Biochemist: This site mixes greasy side chains with charged ones, so a binder must bury the former without stranding the latter away from water. The target is an AlpA family transcriptional regulator from Gammaproteobacteria, and the binder is a nanobody.

Target: MTNTNLQTYLTRKEVLTRYGIGNTTLYRWMNDEDIQFPKSYSMGIRCARWKITELEEWEQQRKAAND

Starting binder: EVQLVESGGGLVQPGGSLRLSCAASGRTSSIRSMAWFRQAPGQEREFVAGILWSDGSTLYADSVRGRFTNSRDNSKNTLYLQMNSLRAEDTAVYYCAAGETTNLGGVSRPWLFFYWGQGTLVTVSS

A model of the two together, with the target as the first chain:
Amino acid sequence: MTNTNLQTYLTRKEVLTRYGIGNTTLYRWMNDEDIQFPKSYSMGIRCARWKITELEEWEQQRKAAND
Amino acid sequence: EVQLVESGGGLVQPGGSLRLSCAASGRTSSIRSMAWFRQAPGQEREFVAGILWSDGSTLYADSVRGRFTNSRDNSKNTLYLQMNSLRAEDTAVYYCAAGETTNLGGVSRPWLFFYWGQGTLVTVSS
């Protein structure tokens, strides 16, 4: 059983690096009903963050759809 | 929107060669990477070769390294796969995929490609 249960948030730059994409692509993914990329959480003025667990869940959904 | 059309598949004898083409049309300025995947009956889809559109960097599956060559023609938005020394195990439907990843390691991940062609059949048989 994994003992670490930390909620880790990624910055926009970290999300872009994770998938090798640019801002325009990320924006499109977030707004495309067929892609259903996770929405960001506001952590302040212009301070958007993404939960790593939601990103991992989305990745699993993509992998299942492509198999 | 991006459309991909594969061509060049067919029947070939072992040891023979084929050249596959994938023509991209539509909003092609969004393409950053392209790849070939293949699927034989009853098998999972398998990565074959992928290319970063910006600099032409290419990754090959170990099973095809030295026999297959990816190349591109930016003026025609077309990806080519030259397949030499073909074997019976290369028999499959070959799919072209296009996506926006700029990571060479990412070109082998089919779930990062959102645009797919309909496939072209390659049969290697005596």
């Amino acid at each position: 059983m994994t003992n670490t249960n930390l909620q880790t948030y990624l910055t926009r730059k970290e999300v872009l690096t994770r998938y090798g994409i640019g801002n325009t692509t990320l924006y499109r993914w977030m707004n495309d009903e067929d892609i259903q990329f996770p929405k960001s959480y506001s952590m302040g003025i212009r301070c958007a963050r993404w939960k790593i667990t939601e990103l991992e869940e989305w990745e699993q959904q993509r992998k299942a759809a492509n198999d | 929107e991006v459309q991909l059309v594969e061509s060049g598949g067919g029947l070939v004898q072992p040891g023979g060669s084929l050249r596959l083409s994938c023509a991209a049309s539509g909003r092609t300025s969004s393409i950053r990477s392209m790849a070939w995947f293949r699927q034989a009956p009853g098998q999972e889809r398998e990565f074959v070769a992928g290319i970063l559109w910006s600099d032409g960097s290419t990754l090959y599956a170990d099973s095809v390294r030295g026999r297959f060559t990816n190349s591109r023609d930016n003026s025609k938005n077309t990806l080519y796969l030259q397949m030499n020394s073909l074997r019976a195990e290369d028999t499959a439907v070959y799919y072209c995929a296009a996506g926006e990843t700029t990571n060479l390691g990412g070109v082998s991940r089919p779930w990062l490609f959102f645009y797919w062609g309909q496939g072209t059949l390659v049969t290697v048989s005596s």

Structural biologist: Every structure and outcome here is computed, with no experiment to confirm it. Numbering runs sequentially along each chain, following no antibody scheme. Each variant edits the best binder so far, the parent sequence.

Biochemist: What do R27W in CDR1, plus E100Y and W111T in CDR3, do to binding?

Structural biologist: The starting binder has no reliable placement on the target, so its contacts are unknown. Predicted binding becomes weaker, with no trustworthy structure to say why.

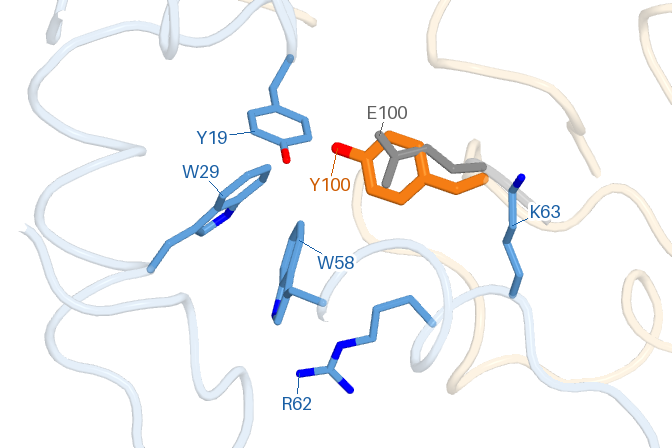
E100Y near target Y19, W29, W58, R62 and K63 (blue), old side chain gray and new orange, with the old binder laid onto the new pose. Dashes in these pictures mark polar contacts in a single prediction; only those that persist from model to model count as bonds in the text.

Biochemist: Would W111H with F114Y, both in CDR3, disrupt binding?

Structural biologist: Yes, it is predicted to suffer. Neither the old rings nor their more polar replacements can be placed with confidence.

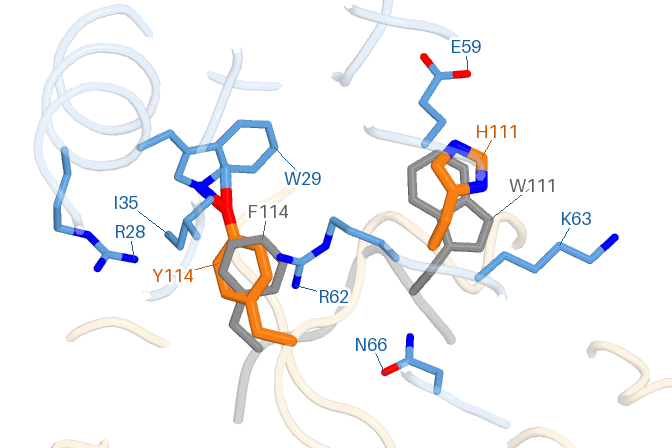
W111H and F114Y near target W29, I35, E59, R62 and K63.

Biochemist: Is binding diminished with P110R, L112V and F114Y?

Structural biologist: Yes, diminished in the prediction. The docking remains uncertain, and no one edit can be blamed.

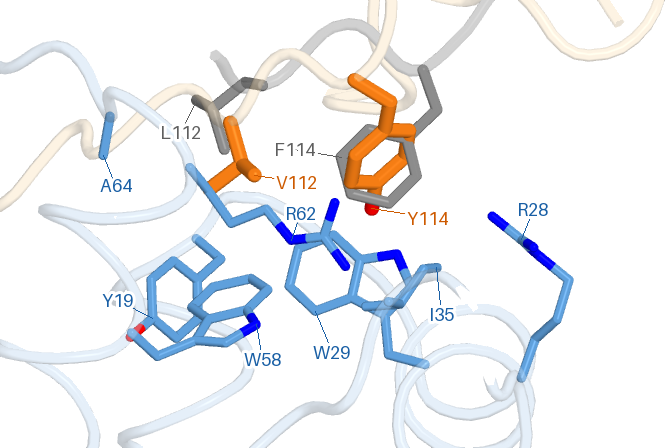
F114Y and L112V near target Y19, W29, I35, W58 and R62.

Biochemist: Does F114L alone push affinity up or down?

Structural biologist: Down, as modelled. A branched aliphatic chain replaces the ring, but no dependable contacts explain the loss.

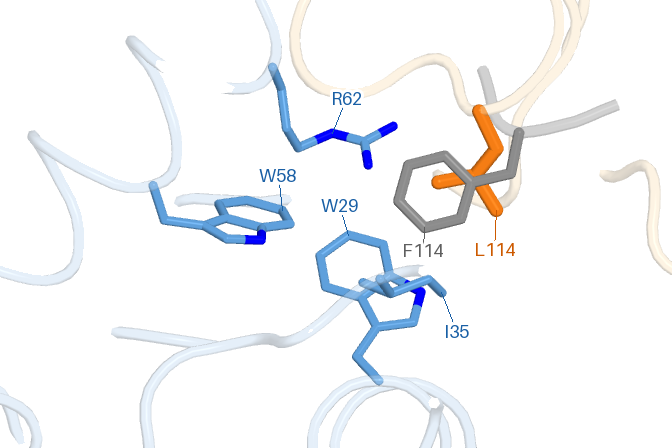
F114L near target W29, I35, W58 and R62.

Biochemist: Are E100N and T102K likely to reinforce the interaction?

Structural biologist: No, they are predicted to undermine it. CDR3 loses an acid and gains a base, still without a settled position.

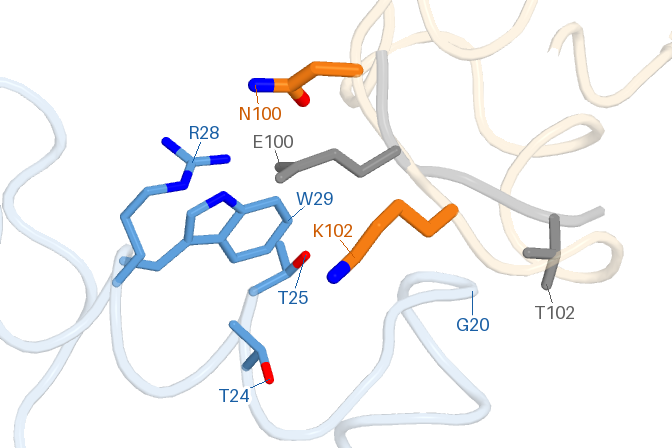
E100N and T102K near target G20, T25, R28 and W29.

Biochemist: Does E100Q with F113E leave binding unchanged?

Structural biologist: No, computed binding goes down. The negative charge moves along the loop and a ring disappears, but the geometry is too uncertain to interpret.

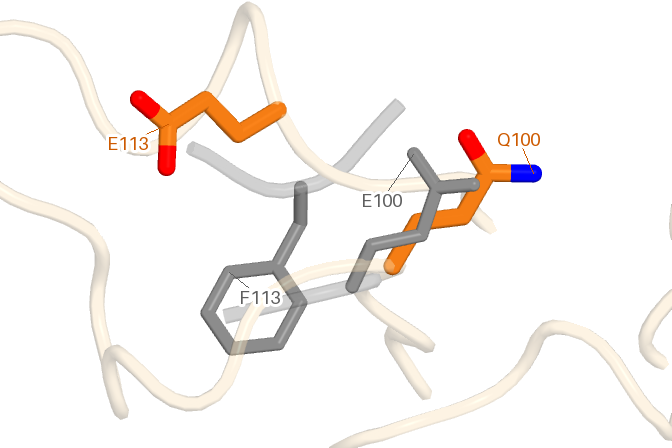
E100Q and F113E, with the old binder laid onto the new pose and no target residue close enough to draw.

Biochemist: What consequence do T102K and F114M have?

Structural biologist: The parent sequence is still the start, so T102 and F114 have no assignable partners. Predicted binding becomes stronger, and both edits carry forward. A defined complex emerges: binder K102 rests against target I21 and makes a backbone-to-backbone hydrogen bond with G20, while binder M114 nestles among target W29, I35, W58 and R62. Flexible methionine may fit there better than phenylalanine, tyrosine or leucine, though neither edit is tested alone.

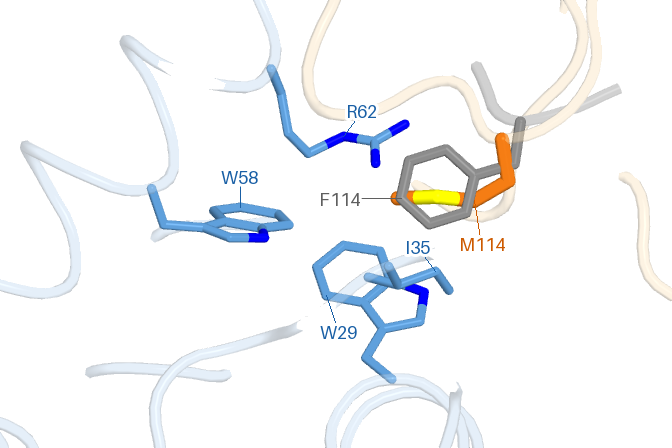
F114M near target W29, I35, W58 and R62.

Biochemist: Would K102Y, N103H and L112V disrupt binding?

Structural biologist: Besides those K102 contacts, binder N103 touches target G20 and hydrogen-bonds to the T17 backbone, and binder L112 leans on target Y19. Yes, predicted binding is severely disrupted. The binder no longer docks convincingly, and the three effects can't be separated.

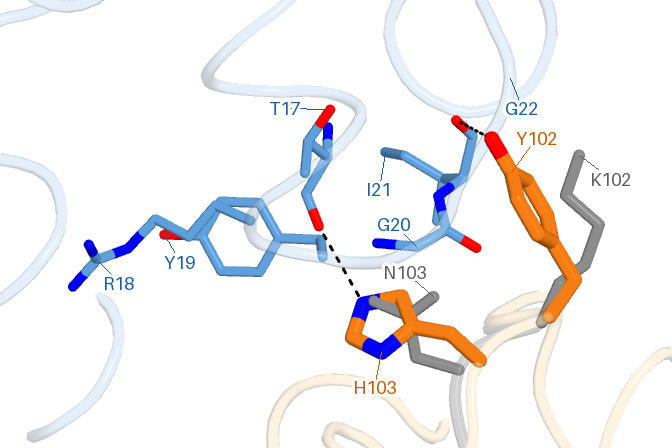
K102Y and N103H near target T17 through G22.

Biochemist: Is binding diminished in the T101M variant?

Structural biologist: Binder T101 hydrogen-bonds to the backbone of target Y19. Yes, modelled binding is diminished. Methionine only grazes target Y19, G20 and I21, and probably suffers for lacking threonine's hydroxyl. Binder R109 and W111 gain contacts, but R45 and N103 lose hydrogen bonds and K102 comes off target I21.

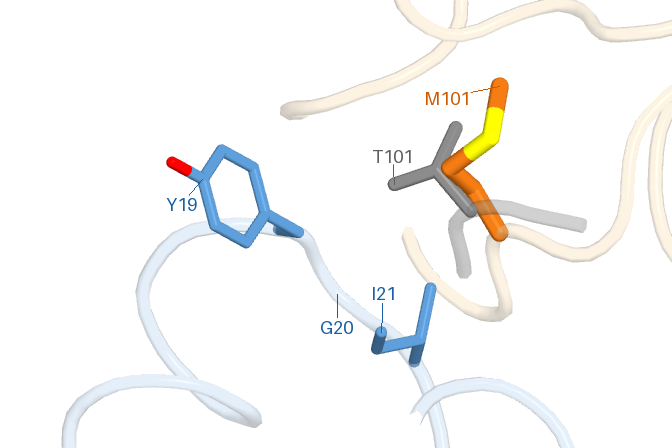
T101M near target Y19, G20 and I21.

Biochemist: Binder L112 lies against target Y19. Which way does L112M move affinity?

Structural biologist: Far down, in the prediction, and the defined pose is lost. Both residues are hydrophobic, so shape may matter: perhaps a longer, unbranched chain fails to support the loop.

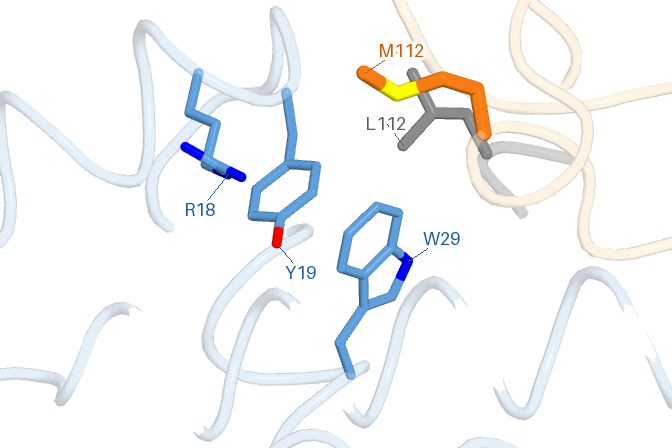
L112M near target R18, Y19 and W29.

Biochemist: Might E100Y, T101S and P110Y reinforce the interaction?

Structural biologist: Binder E100 touches target T25, forms a salt bridge with R28 and hydrogen-bonds to W29. T101 has its bond to target Y19, and the P110 backbone bonds to target N66. No, the interaction is predicted to be greatly undermined, leaving no credible placement. Losing the salt bridge or proline's rigidity could each contribute.

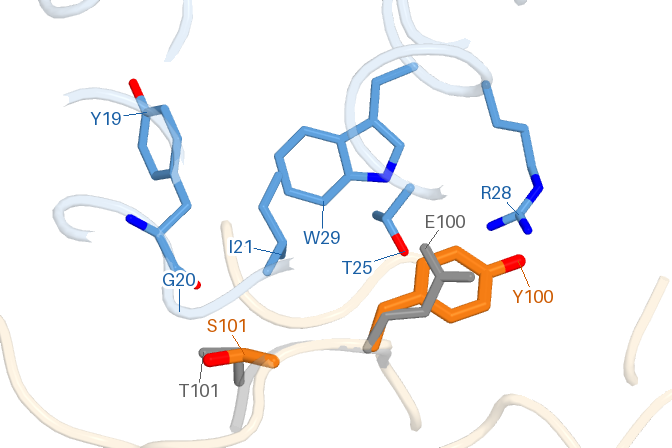
E100Y and T101S near target Y19, T25, R28 and W29, with the variant laid onto the earlier design's pose.

Biochemist: Does G106L leave binding unchanged?

Structural biologist: G106, in CDR3, has no consistent target partner. No, predicted binding goes up, making this the parent sequence. Leucine settles against target Y19, and covering that ring plausibly outweighs binder N103 losing its hold on target T17 and G20.

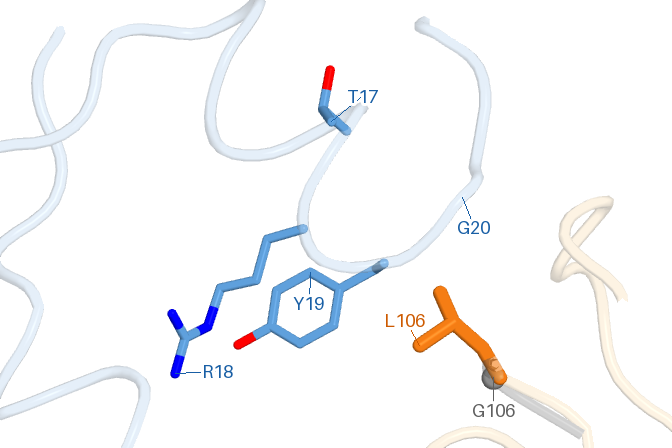
G106L near target T17, R18, Y19 and G20.

Biochemist: What happens to binding with E100S and F113L?

Structural biologist: Binder E100 still meets target T25 and pairs with R28, while the F113 backbone hydrogen-bonds to target R62. Computed binding becomes weaker. Serine keeps the T25 contact but cannot form a salt bridge, and leucine merely brushes target R62 and N66. Either loss could be responsible.

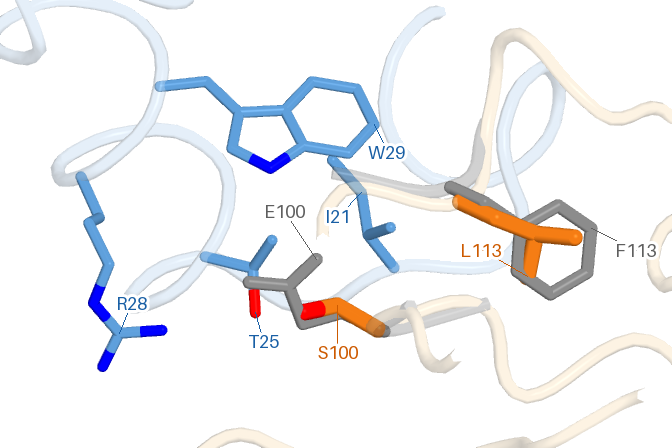
E100S and F113L near target I21, T25, R28 and W29.

Biochemist: Would W111G disrupt binding?

Structural biologist: Binder W111 lies across target E59, R62 and K63, with its backbone bonded to R62. Yes, disruption is predicted. Glycine retains the backbone bond but none of the packing, suggesting that the broad indole contributes by covering those long side chains.

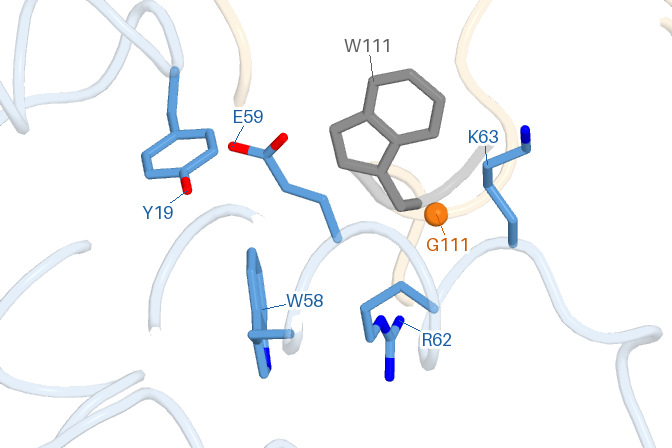
W111G near target Y19, W58, E59, R62 and K63.

Biochemist: Is binding diminished with S30R, L106N and L112V?

Structural biologist: S30, in CDR1, scarcely reaches target R28. Binder L106 and L112 both contact target Y19, and L112 also meets target W29. No, predicted binding is enhanced, and all three edits join the parent sequence. N106 stays against Y19 and adds hydrogen bonds to the target backbone at R18 and Y19, a plausible source of the gain, although it isn't isolated. V112 only skims its old partners, and R30 presses against target R28 despite their like charges. Elsewhere, binder E44 gains a salt bridge with target K63, P110 also meets K63, and the R45 backbone bonds to target D67.

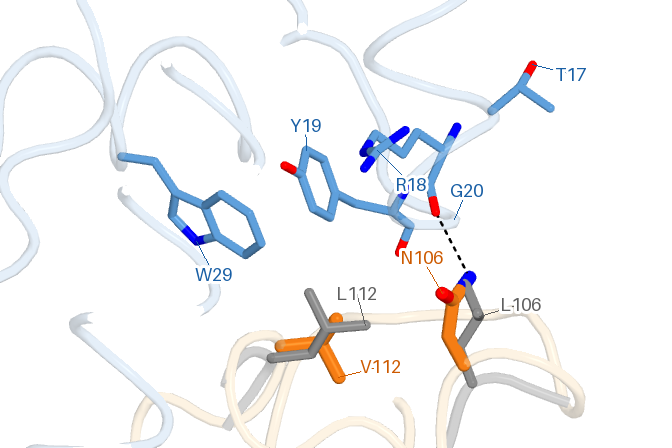
L106N and L112V near target T17, R18, Y19, G20 and W29.

Biochemist: In your view, do R30S, N106L and M114F raise or lower affinity?

Structural biologist: R30 and N106 have the contacts just described, and M114 still sits among target W29, I35, W58 and R62. Predicted affinity drops sharply, and the placement becomes unreliable. S30 and L106 both occur in an earlier docked parent, so suspicion falls on the rigid ring of F114. That parent has L112 rather than V112, however, so the comparison is imperfect.

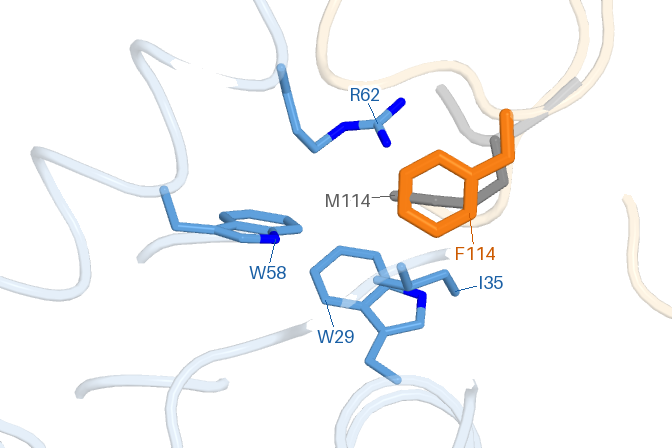
M114F near target W29, I35, W58 and R62.

Biochemist: Which design comes out best overall?

Structural biologist: The one differing from the start by S30R, T102K, G106N, L112V and F114M. Its predicted binding is far better, with moderate confidence in the interface.

Final binder: EVQLVESGGGLVQPGGSLRLSCAASGRTSRIRSMAWFRQAPGQEREFVAGILWSDGSTLYADSVRGRFTNSRDNSKNTLYLQMNSLRAEDTAVYYCAAGETKNLGNVSRPWVFMYWGQGTLVTVSS

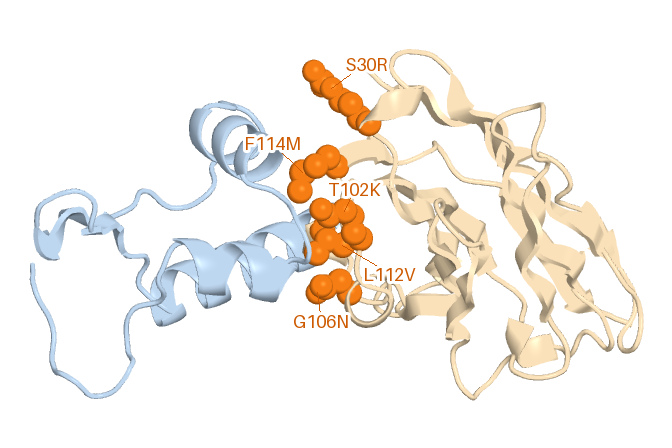
The final complex, target pale blue and binder pale orange, with side chains that differ from the start as orange spheres.

Biochemist: So what does this target want from a binder?

Structural biologist: The predictions favor a CDR3 that combines nonpolar packing with polar contacts to exposed backbone. For packing, that means flexible methionine at 114 against target W29, I35, W58 and R62, and a broad tryptophan at 111 along the helix bearing R62. Small hydrogen-bonding side chains, T101 and N106, join the K102 backbone in engaging the target backbone from R18 to G20. An acid at 100 pairs with target R28, while framework E44 and R45 reach target K63, N66 and D67.

They disfavor methionine at 101 or 112 and glycine at 111. Replacing E100 or putting a ring at 114 also looks risky, though that evidence comes from combined edits. Even among hydrophobic residues, shape appears to matter.